Biochemist: The target is an RNA-binding S4 domain-containing protein from Bacteroidota: MDKLRVDKWLWSVRIFKTRTLATNNCKKGNIKINGEKAKASANISVGDEIGVHKNGFNLVFKVQKLIAKRVGAPLAVECYEDHTSEEELNKFNDWFIGKARPEIREKGAGRPTKKERRTLEDFKDGFID

The starting design is a 64-residue minibinder: MSKAEIKEALMRRKRRMQEGYLAMLMIFSELDDDPDMIELYKARFKKTMRRIEREIDEELAKLQ

Backbone model:
Amino acid sequence: MDKLRVDKWLWSVRIFKTRTLATNNCKKGNIKINGEKAKASANISVGDEIGVHKNGFNLVFKVQKLIAKRVGAPLAVECYEDHTSEEELNKFNDWFIGKARPEIREKGAGRPTKKERRTLEDFKDGFID
Amino acid sequence: MSKAEIKEALMRRKRRMQEGYLAMLMIFSELDDDPDMIELYKARFKKTMRRIEREIDEELAKLQ
């Protein structure tokens, strides 16, 4: 396989939960191929960089494999490399630190939930090997 | 800049990238609230951290 629609690929590798979400995000202008906004039907190839605006982040994924079927997480993450910039990764560090401050965490609005803390601990434990 | 200062700067950069990615995944986990997506984020975090460590370690080796 040497080409595939970007919306299908985004769904196949689990960047979006549904095909419709992937297609709609292309229509909203949230998807770029090599820096240019992409139609849902635009084709991608191995080596392309896919820009995804999601949840306030500008993510970048370099395509490693084209897969036309939706796969589980272990296979999905082998289909791309996460090349999101260091600047983008750090843009919420000040916000996250501010959430931990007492004056910002008033009423618990910024406090991590028990679920969020367990998820973080599980992620960290996954690297103890 | 001395070799020691360069090494410290690289280690600080590695830590900041790791912390930033973890914070991003926390936000994604809160917003999606889907077990399948949580497994994806864990796998992506693990792969990305290994790559970052490798790249920084390669830069550190050039200082030797």

Where do they meet?

Structural biologist: The binder's first helix lies against a hydrophobic surface that includes target Phe57, Leu59, Phe96 and Phe123. Its loop and second helix reach target Arg14, Lys17 and Asp82. Every structure and outcome here is computed rather than measured.

Biochemist: Round one is M26L/E30G. Binder Met26 rests on target Phe96 and Leu120, while binder Glu30 sits near target Glu116. Tell me what the pair does to affinity.

Structural biologist: It raises predicted affinity, making this variant the incumbent, the design we build on. Leu26 keeps both contacts and adds target Pro112; Gly30 has no lasting partner. Relief of charge repulsion may help, as may leucine's fit, but the effects aren't separated.

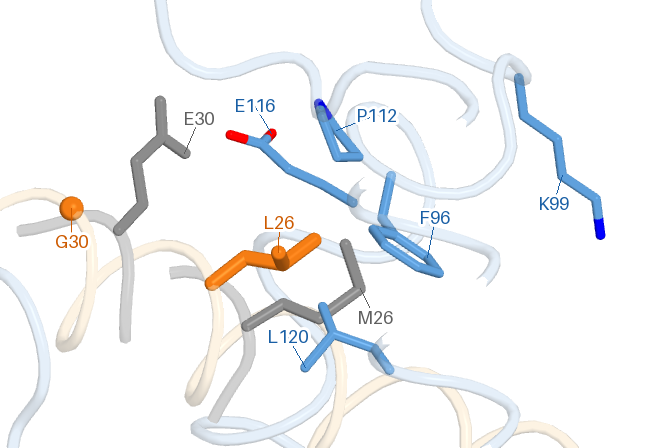
M26L/E30G, with old side chains gray, new ones orange, and target residues including Phe96, Pro112, Glu116 and Leu120 blue. The close-ups each come from a single predicted structure, whose polar contacts are dashed; the text counts only contacts that most of the models share.

Biochemist: In K14I/R51A, binder Lys14 only grazes target Asp129, and binder Arg51 hydrogen-bonds to the backbone of target Asp82. How does the variant bind compared with the incumbent?

Structural biologist: Far more weakly, by prediction. No reliable pose emerges. Alanine can't supply arginine's side-chain hydrogen bond, which may matter, though K14I could also contribute.

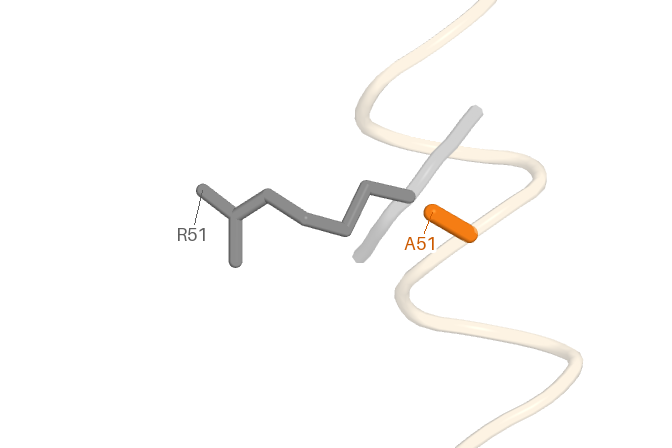
R51A, with the old binder superimposed on the new pose.

Biochemist: Categorise M24G/T48N: affinity-enhancing, reducing or neutral. Binder Met24 nestles against target Phe57, Leu59 and Leu89, and binder Thr48 against target Asp82.

Structural biologist: Strongly affinity-reducing, as modelled, with no trustworthy placement. Glycine removes a hydrophobic side chain and tends to loosen helices, a plausible cause that this pair doesn't isolate.

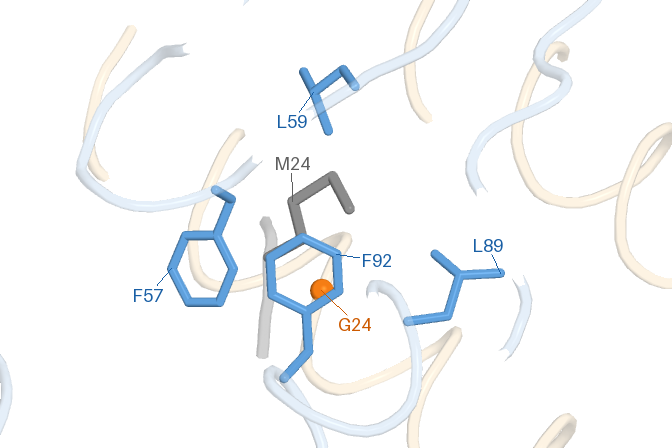
M24G with target Phe57, Leu59, Leu89 and Phe92.

Biochemist: Take D36A/K47E. Binder Asp36 forms a salt bridge with target Arg14, and binder Lys47 leans on target Val77. What happens to affinity?

Structural biologist: It's predicted to fall sharply, and the pose is uncertain. Ala36 can't form the bridge, and Glu47 might be repelled by target Glu78.

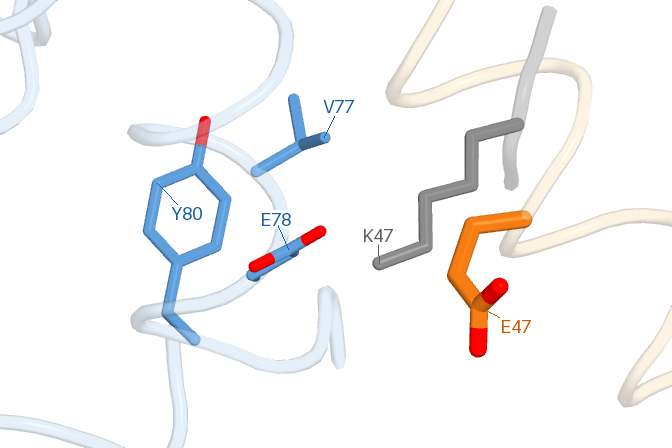
K47E with target Val77, Glu78 and Tyr80.

Biochemist: For E19Q/F28K, binder Glu19 touches target Ile97, and binder Phe28 covers target Asn55, Phe57 and Leu59. How does binding compare?

Structural biologist: It's expected to be much weaker than the incumbent's. There's no dependable pose, but putting a charge where an aromatic ring met hydrophobic residues seems costly. The share due to E19Q is unknown.

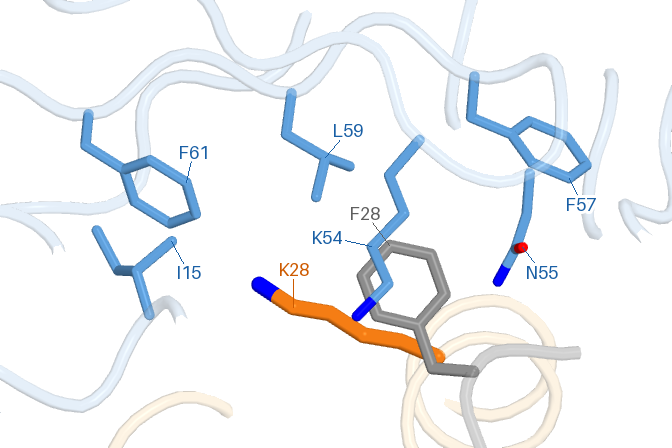
F28K with target Lys54, Asn55, Phe57 and Leu59.

Biochemist: How would you class G20Q/K42N? Binder Gly20 just brushes target Leu89 and Asn90, as binder Lys42 does target Phe123.

Structural biologist: Affinity-reducing, in the prediction. Gln20 meets target Leu89 and hydrogen-bonds to Asn90, while Asn42 has no stable contact. Binder Arg16, Met17 and Met24 each lose a contact, so bulk at position 20 may disturb its neighbours' seating.

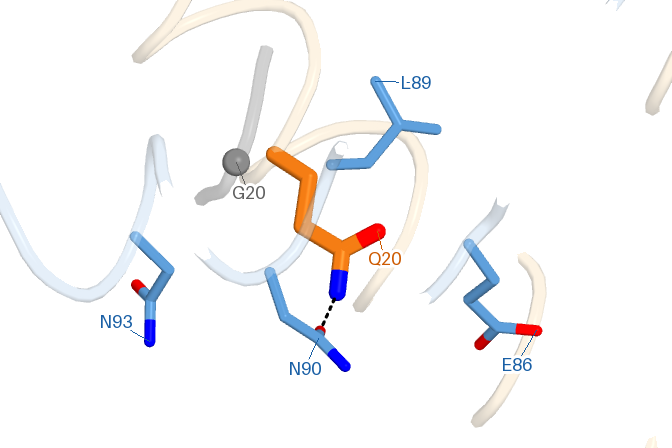
G20Q with target Glu86, Leu89, Asn90 and Asn93.

Biochemist: R16Q/T48L replaces binder Arg16, which lies against target Asn90, and binder Thr48, against target Asp82. What does that do to affinity?

Structural biologist: It lowers computed affinity greatly, leaving no convincing pose. Leucine may be a poor neighbour for the target's Asp82 carboxylate, though I can't separate that from R16Q.

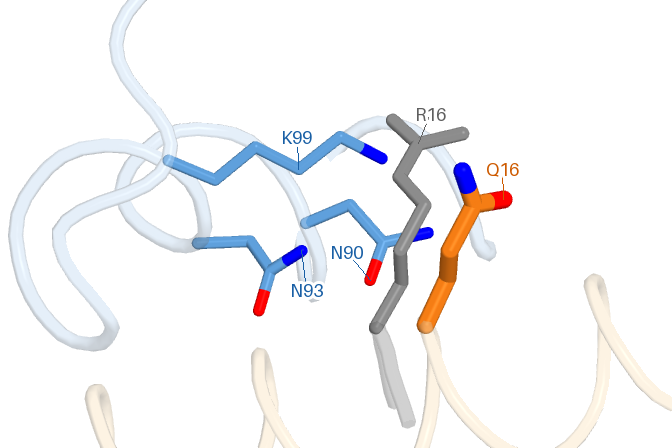
R16Q with target Asn90, Asn93 and Lys99.

Biochemist: Compare G20I/L26H with the incumbent. Binder Gly20 skims target Leu89 and Asn90; binder Leu26 sits on target Phe96, Pro112 and Leu120.

Structural biologist: It's predicted to bind more weakly. Ile20 reaches target Leu89, Phe92 and Asn93, but His26 trades leucine's partners for target Trp95. Histidine may be too polar here. Binder Arg16, Met17 and Met24 also lose the same contacts as with Gln20, again suggesting crowding.

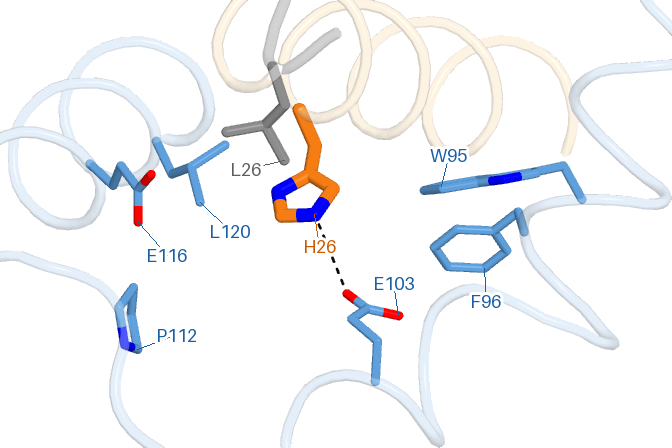
L26H with target Trp95, Phe96, Pro112 and Leu120.

Biochemist: Which category fits A23Y/D36W? Binder Ala23 touches target Phe96, and binder Asp36 pairs with target Arg14.

Structural biologist: Strongly affinity-reducing, by computation. The binder can't be placed with confidence. Tyrosine may be too large for alanine's space, and tryptophan gives up the charge that complements the target's arginine.

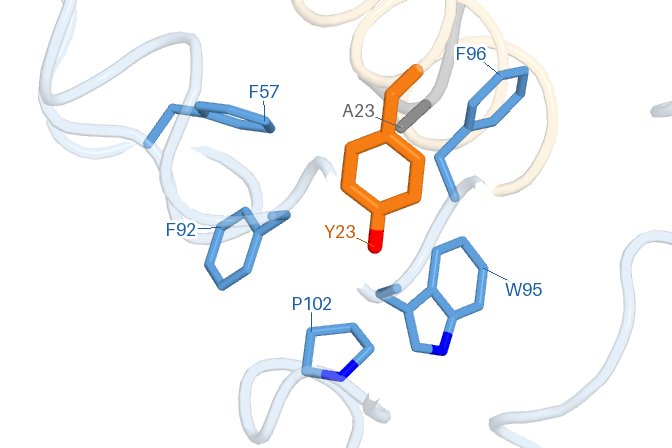
A23Y with target Phe57, Phe92, Trp95 and Phe96.

Biochemist: In K14N/Y21V, binder Lys14 scarcely reaches target Asp129, while binder Tyr21 rests on target Leu89. What's the effect on affinity?

Structural biologist: A large predicted drop, without a reliable pose. Valine is shorter than tyrosine and less suited to a helix, so it may leave that leucine uncovered. Asn14 could weaken the helix too.

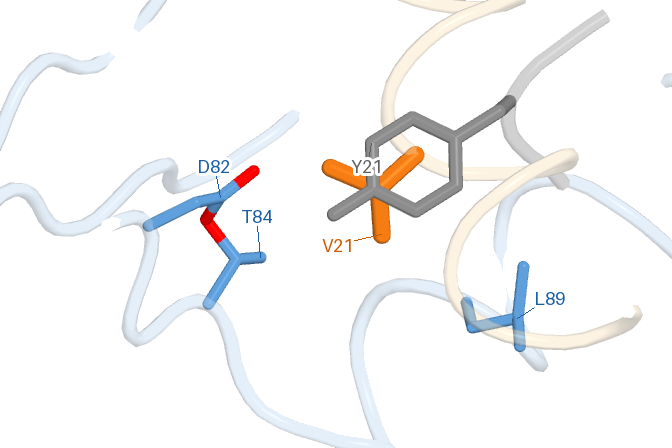
Y21V with target Asp82, Thr84 and Leu89.

Biochemist: Describe how A23L/F28A binds. Binder Ala23 meets target Phe96, and binder Phe28 spans target Asn55, Phe57 and Leu59.

Structural biologist: More weakly than the incumbent, as modelled, and the pose shifts. Leu23 touches target Asn93 and Phe96, while Ala28 makes only a backbone hydrogen bond to target Asn55. New contacts elsewhere perhaps can't make up for the missing ring.

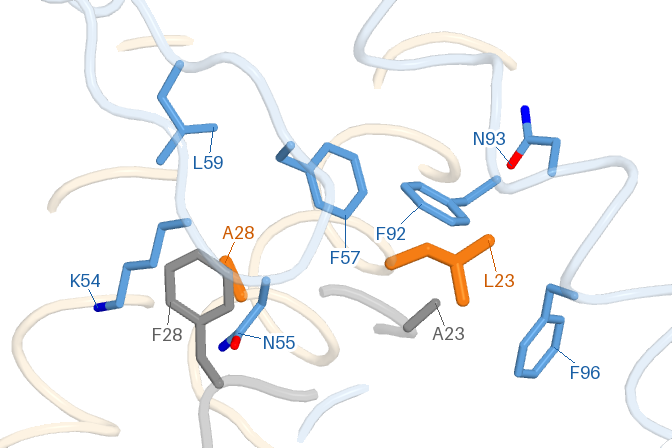
A23L/F28A with target Asn55, Phe57, Leu59, Asn93 and Phe96.

Biochemist: Classify K14Y/L22F. Binder Lys14 has that marginal contact with target Asp129, and binder Leu22 lies against target Phe123 and Lys124.

Structural biologist: Predicted to be strongly affinity-reducing. Phenylalanine might not fit leucine's space, but with no credible pose, the contacts don't explain this result.

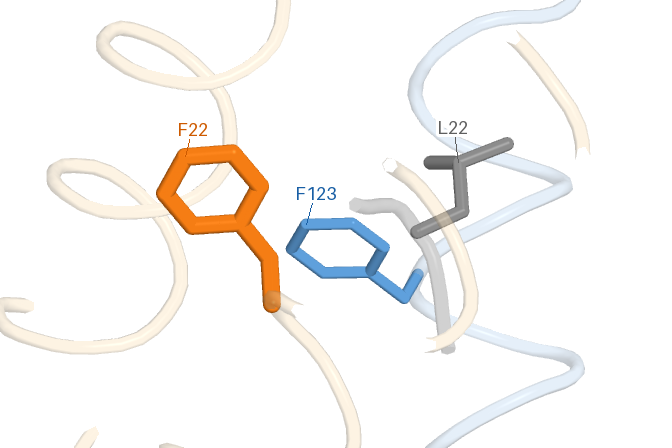
L22F with target Phe123, the old binder overlaid on the new pose.

Biochemist: With R44Y/K46M, binder Arg44 starts against target Phe61 and Tyr80, and binder Lys46 against target Phe123 and Phe127. What happens to affinity?

Structural biologist: Computed affinity falls, and the binder adopts a different pose. Tyr44 contacts target Leu59 and Leu89 and hydrogen-bonds to Asp82; Met46 has no consistent partner. One or both original side chains may help orient the second helix.

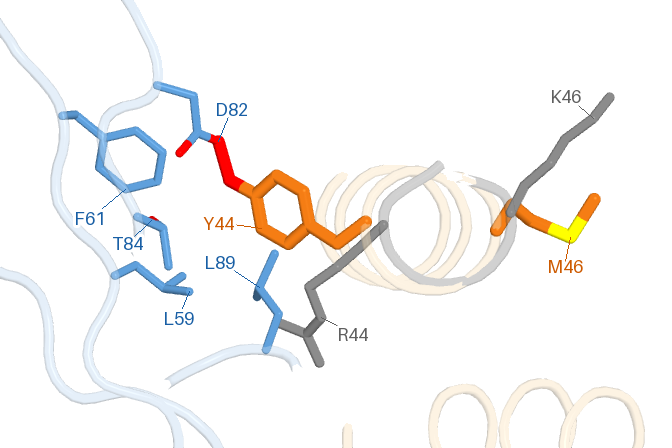
R44Y/K46M with target Leu59, Phe61, Asp82 and Leu89, the old binder overlaid on the new pose.

Biochemist: How does A23E/K42V compare? Binder Ala23 sits on target Phe96, and binder Lys42 grazes target Phe123.

Structural biologist: It's expected to bind far more weakly, and its placement is unresolved. A carboxylate probably suits that aromatic surface poorly, and valine may destabilise the second helix.

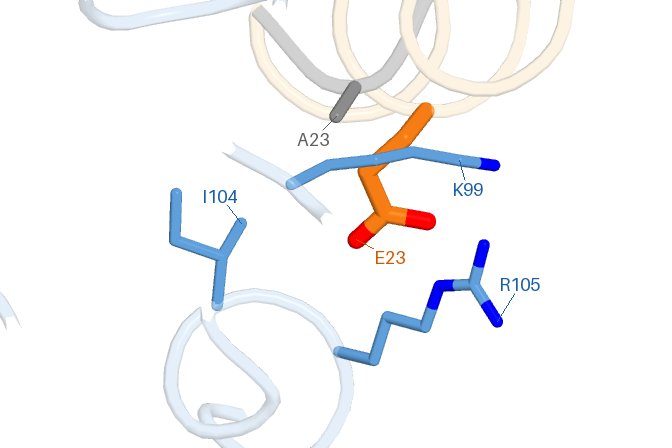
A23E with target Lys99, Ile104 and Arg105, the old binder overlaid on the new pose.

Biochemist: Categorise R16E/T48N. Binder Arg16 contacts target Asn90, and binder Thr48 contacts target Asp82.

Structural biologist: Strongly affinity-enhancing, by prediction, so both changes join M26L/E30G in the incumbent. Glu16 makes a backbone hydrogen bond to target Asn93. Asn48 stays against target Asp82 and now hydrogen-bonds to it. Binder Met37 and Ala43 gain contacts, although binder Lys46 loses its packing and Arg51 its hydrogen bond.

An amide plausibly suits that aspartate, but neither change is tested alone. T48N also accompanies M24G in round three, which now points towards the glycine as the liability there.

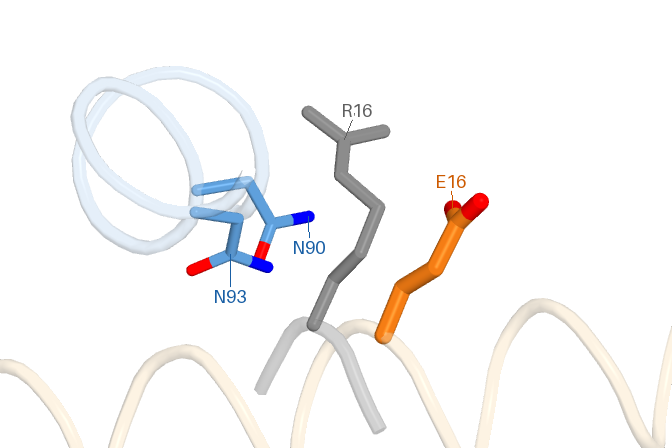
R16E with target Asn90 and Asn93.

Biochemist: Now E19M/I27W. Binder Glu19 touches target Ile97, and binder Ile27 fits against target Phe57 and Phe92. Tell me the effect on affinity.

Structural biologist: It's predicted to drop steeply. Met19 holds no contact, and Trp27 meets target Asn55, Phe57 and Trp95, leaving Phe92. The pose shifts and binder Glu16 loses its hydrogen bond, possibly because the large ring displaces the helix.

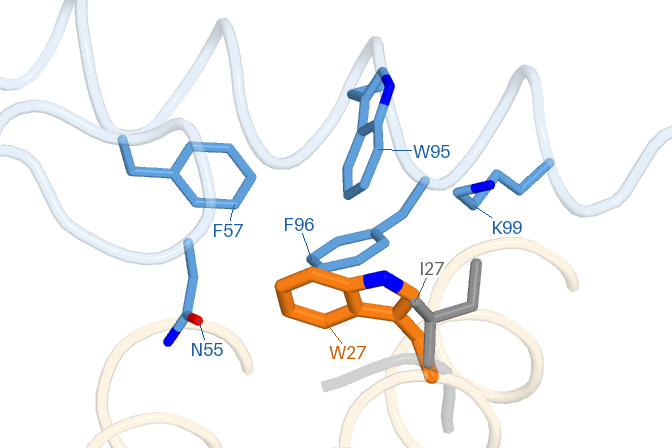
I27W with target Asn55, Phe57 and Trp95, the old binder overlaid on the new pose.

Biochemist: For F28L/M37N, binder Phe28 covers target Lys54, Asn55, Phe57 and Leu59, and binder Met37 rests on target Phe16 and Lys17. How does the variant bind?

Structural biologist: Much more weakly than the incumbent, as modelled, in a shifted pose. Leu28 keeps only target Leu59, and Asn37 swaps methionine's packing for a hydrogen bond to target Arg14. Both probably cover too little surface.

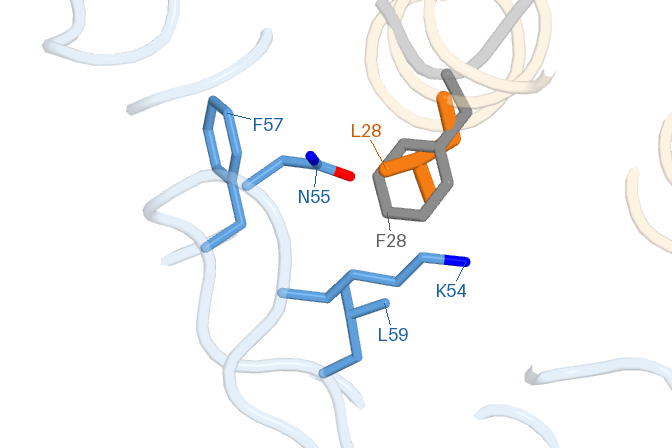
F28L with target Lys54, Asn55, Phe57 and Leu59.

Biochemist: Where does D36E/M37A belong? Binder Asp36 has a salt bridge and a backbone hydrogen bond with target Arg14; binder Met37 lies on target Phe16 and Lys17.

Structural biologist: It's computed to be strongly affinity-reducing. Glu36 keeps the bridge but loses the hydrogen bond, and Ala37 has no lasting contact. Binder Ala43 and Lys47 also lose packing. Preserving charge seems insufficient here; aspartate's length, methionine's bulk or both may matter.

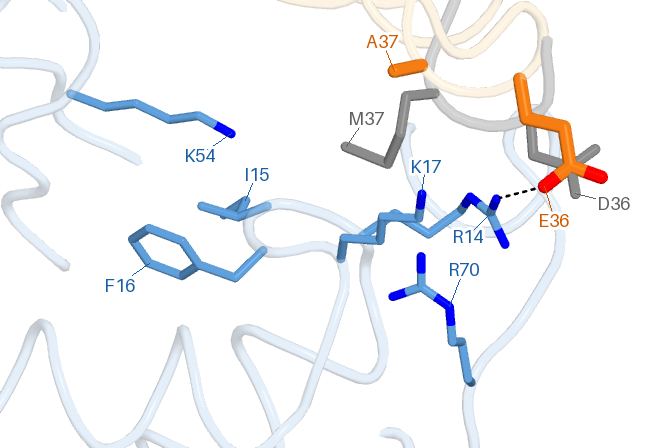
D36E/M37A with target Arg14, Phe16 and Lys17.

Biochemist: In A23M/K42M, binder Ala23 again starts on target Phe96, and binder Lys42 at the edge of target Phe123. What does this do to affinity?

Structural biologist: It lowers predicted affinity greatly, with no dependable pose. Every larger residue tried at position 23 appears in a lower-ranked variant, suggesting limited room, though each comes with another change.

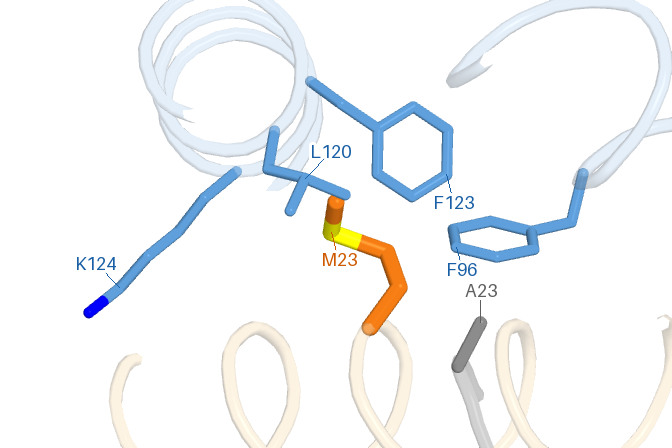
A23M with target Phe96, Leu120, Phe123 and Lys124, the old binder overlaid on the new pose.

Biochemist: Which design ranks highest overall?

Structural biologist: M26L/E30G/R16E/T48N, predicted to bind far more tightly than the start, with a confidently modelled interface: MSKAEIKEALMRRKREMQEGYLAMLLIFSGLDDDPDMIELYKARFKKNMRRIEREIDEELAKLQ

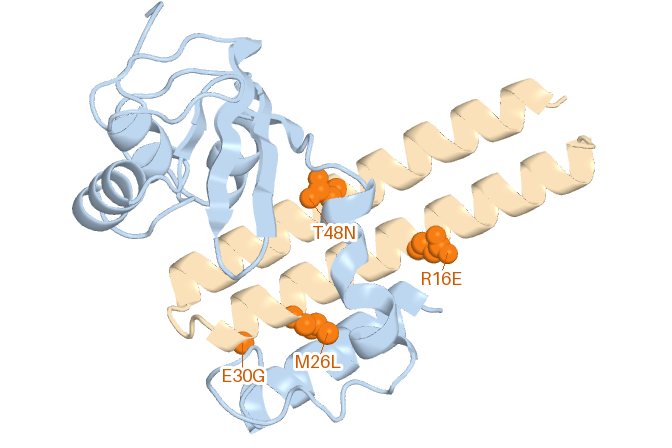
The whole final complex, with the target pale blue, the binder pale orange, and side chains that differ from the start as orange spheres.

Biochemist: So what does this target want from a binder?

Structural biologist: The predictions favour a closely fitted hydrophobic face on the first helix. Binder Met24, Ile27 and aromatic Phe28 cover the patch around target Phe57 and Leu59. Binder Tyr21 meets target Leu89, and leucines at binder positions 22, 25 and 26 cover target Phe96, Leu120 and Phe123. Small residues are favoured at binder positions 20 and 23, and the best design carries no acid at position 30, near target Glu116.

Around that core, they favour matched polar groups: binder Asp36 with target Arg14, the binder's loop aspartates with target Lys17, binder Lys47 with target Glu78, and binder Asn48 with target Asp82, accompanied by glutamate at binder position 16. The long side chains of binder Met37 and Arg44 seat the second helix against the target's aromatic rings.

They disfavour charged or polar replacements on the hydrophobic face, trimming its large side chains, and adding bulk at binder positions 20, 22, 23 or 27. Because the changes all come in pairs, each single-position preference remains an inference.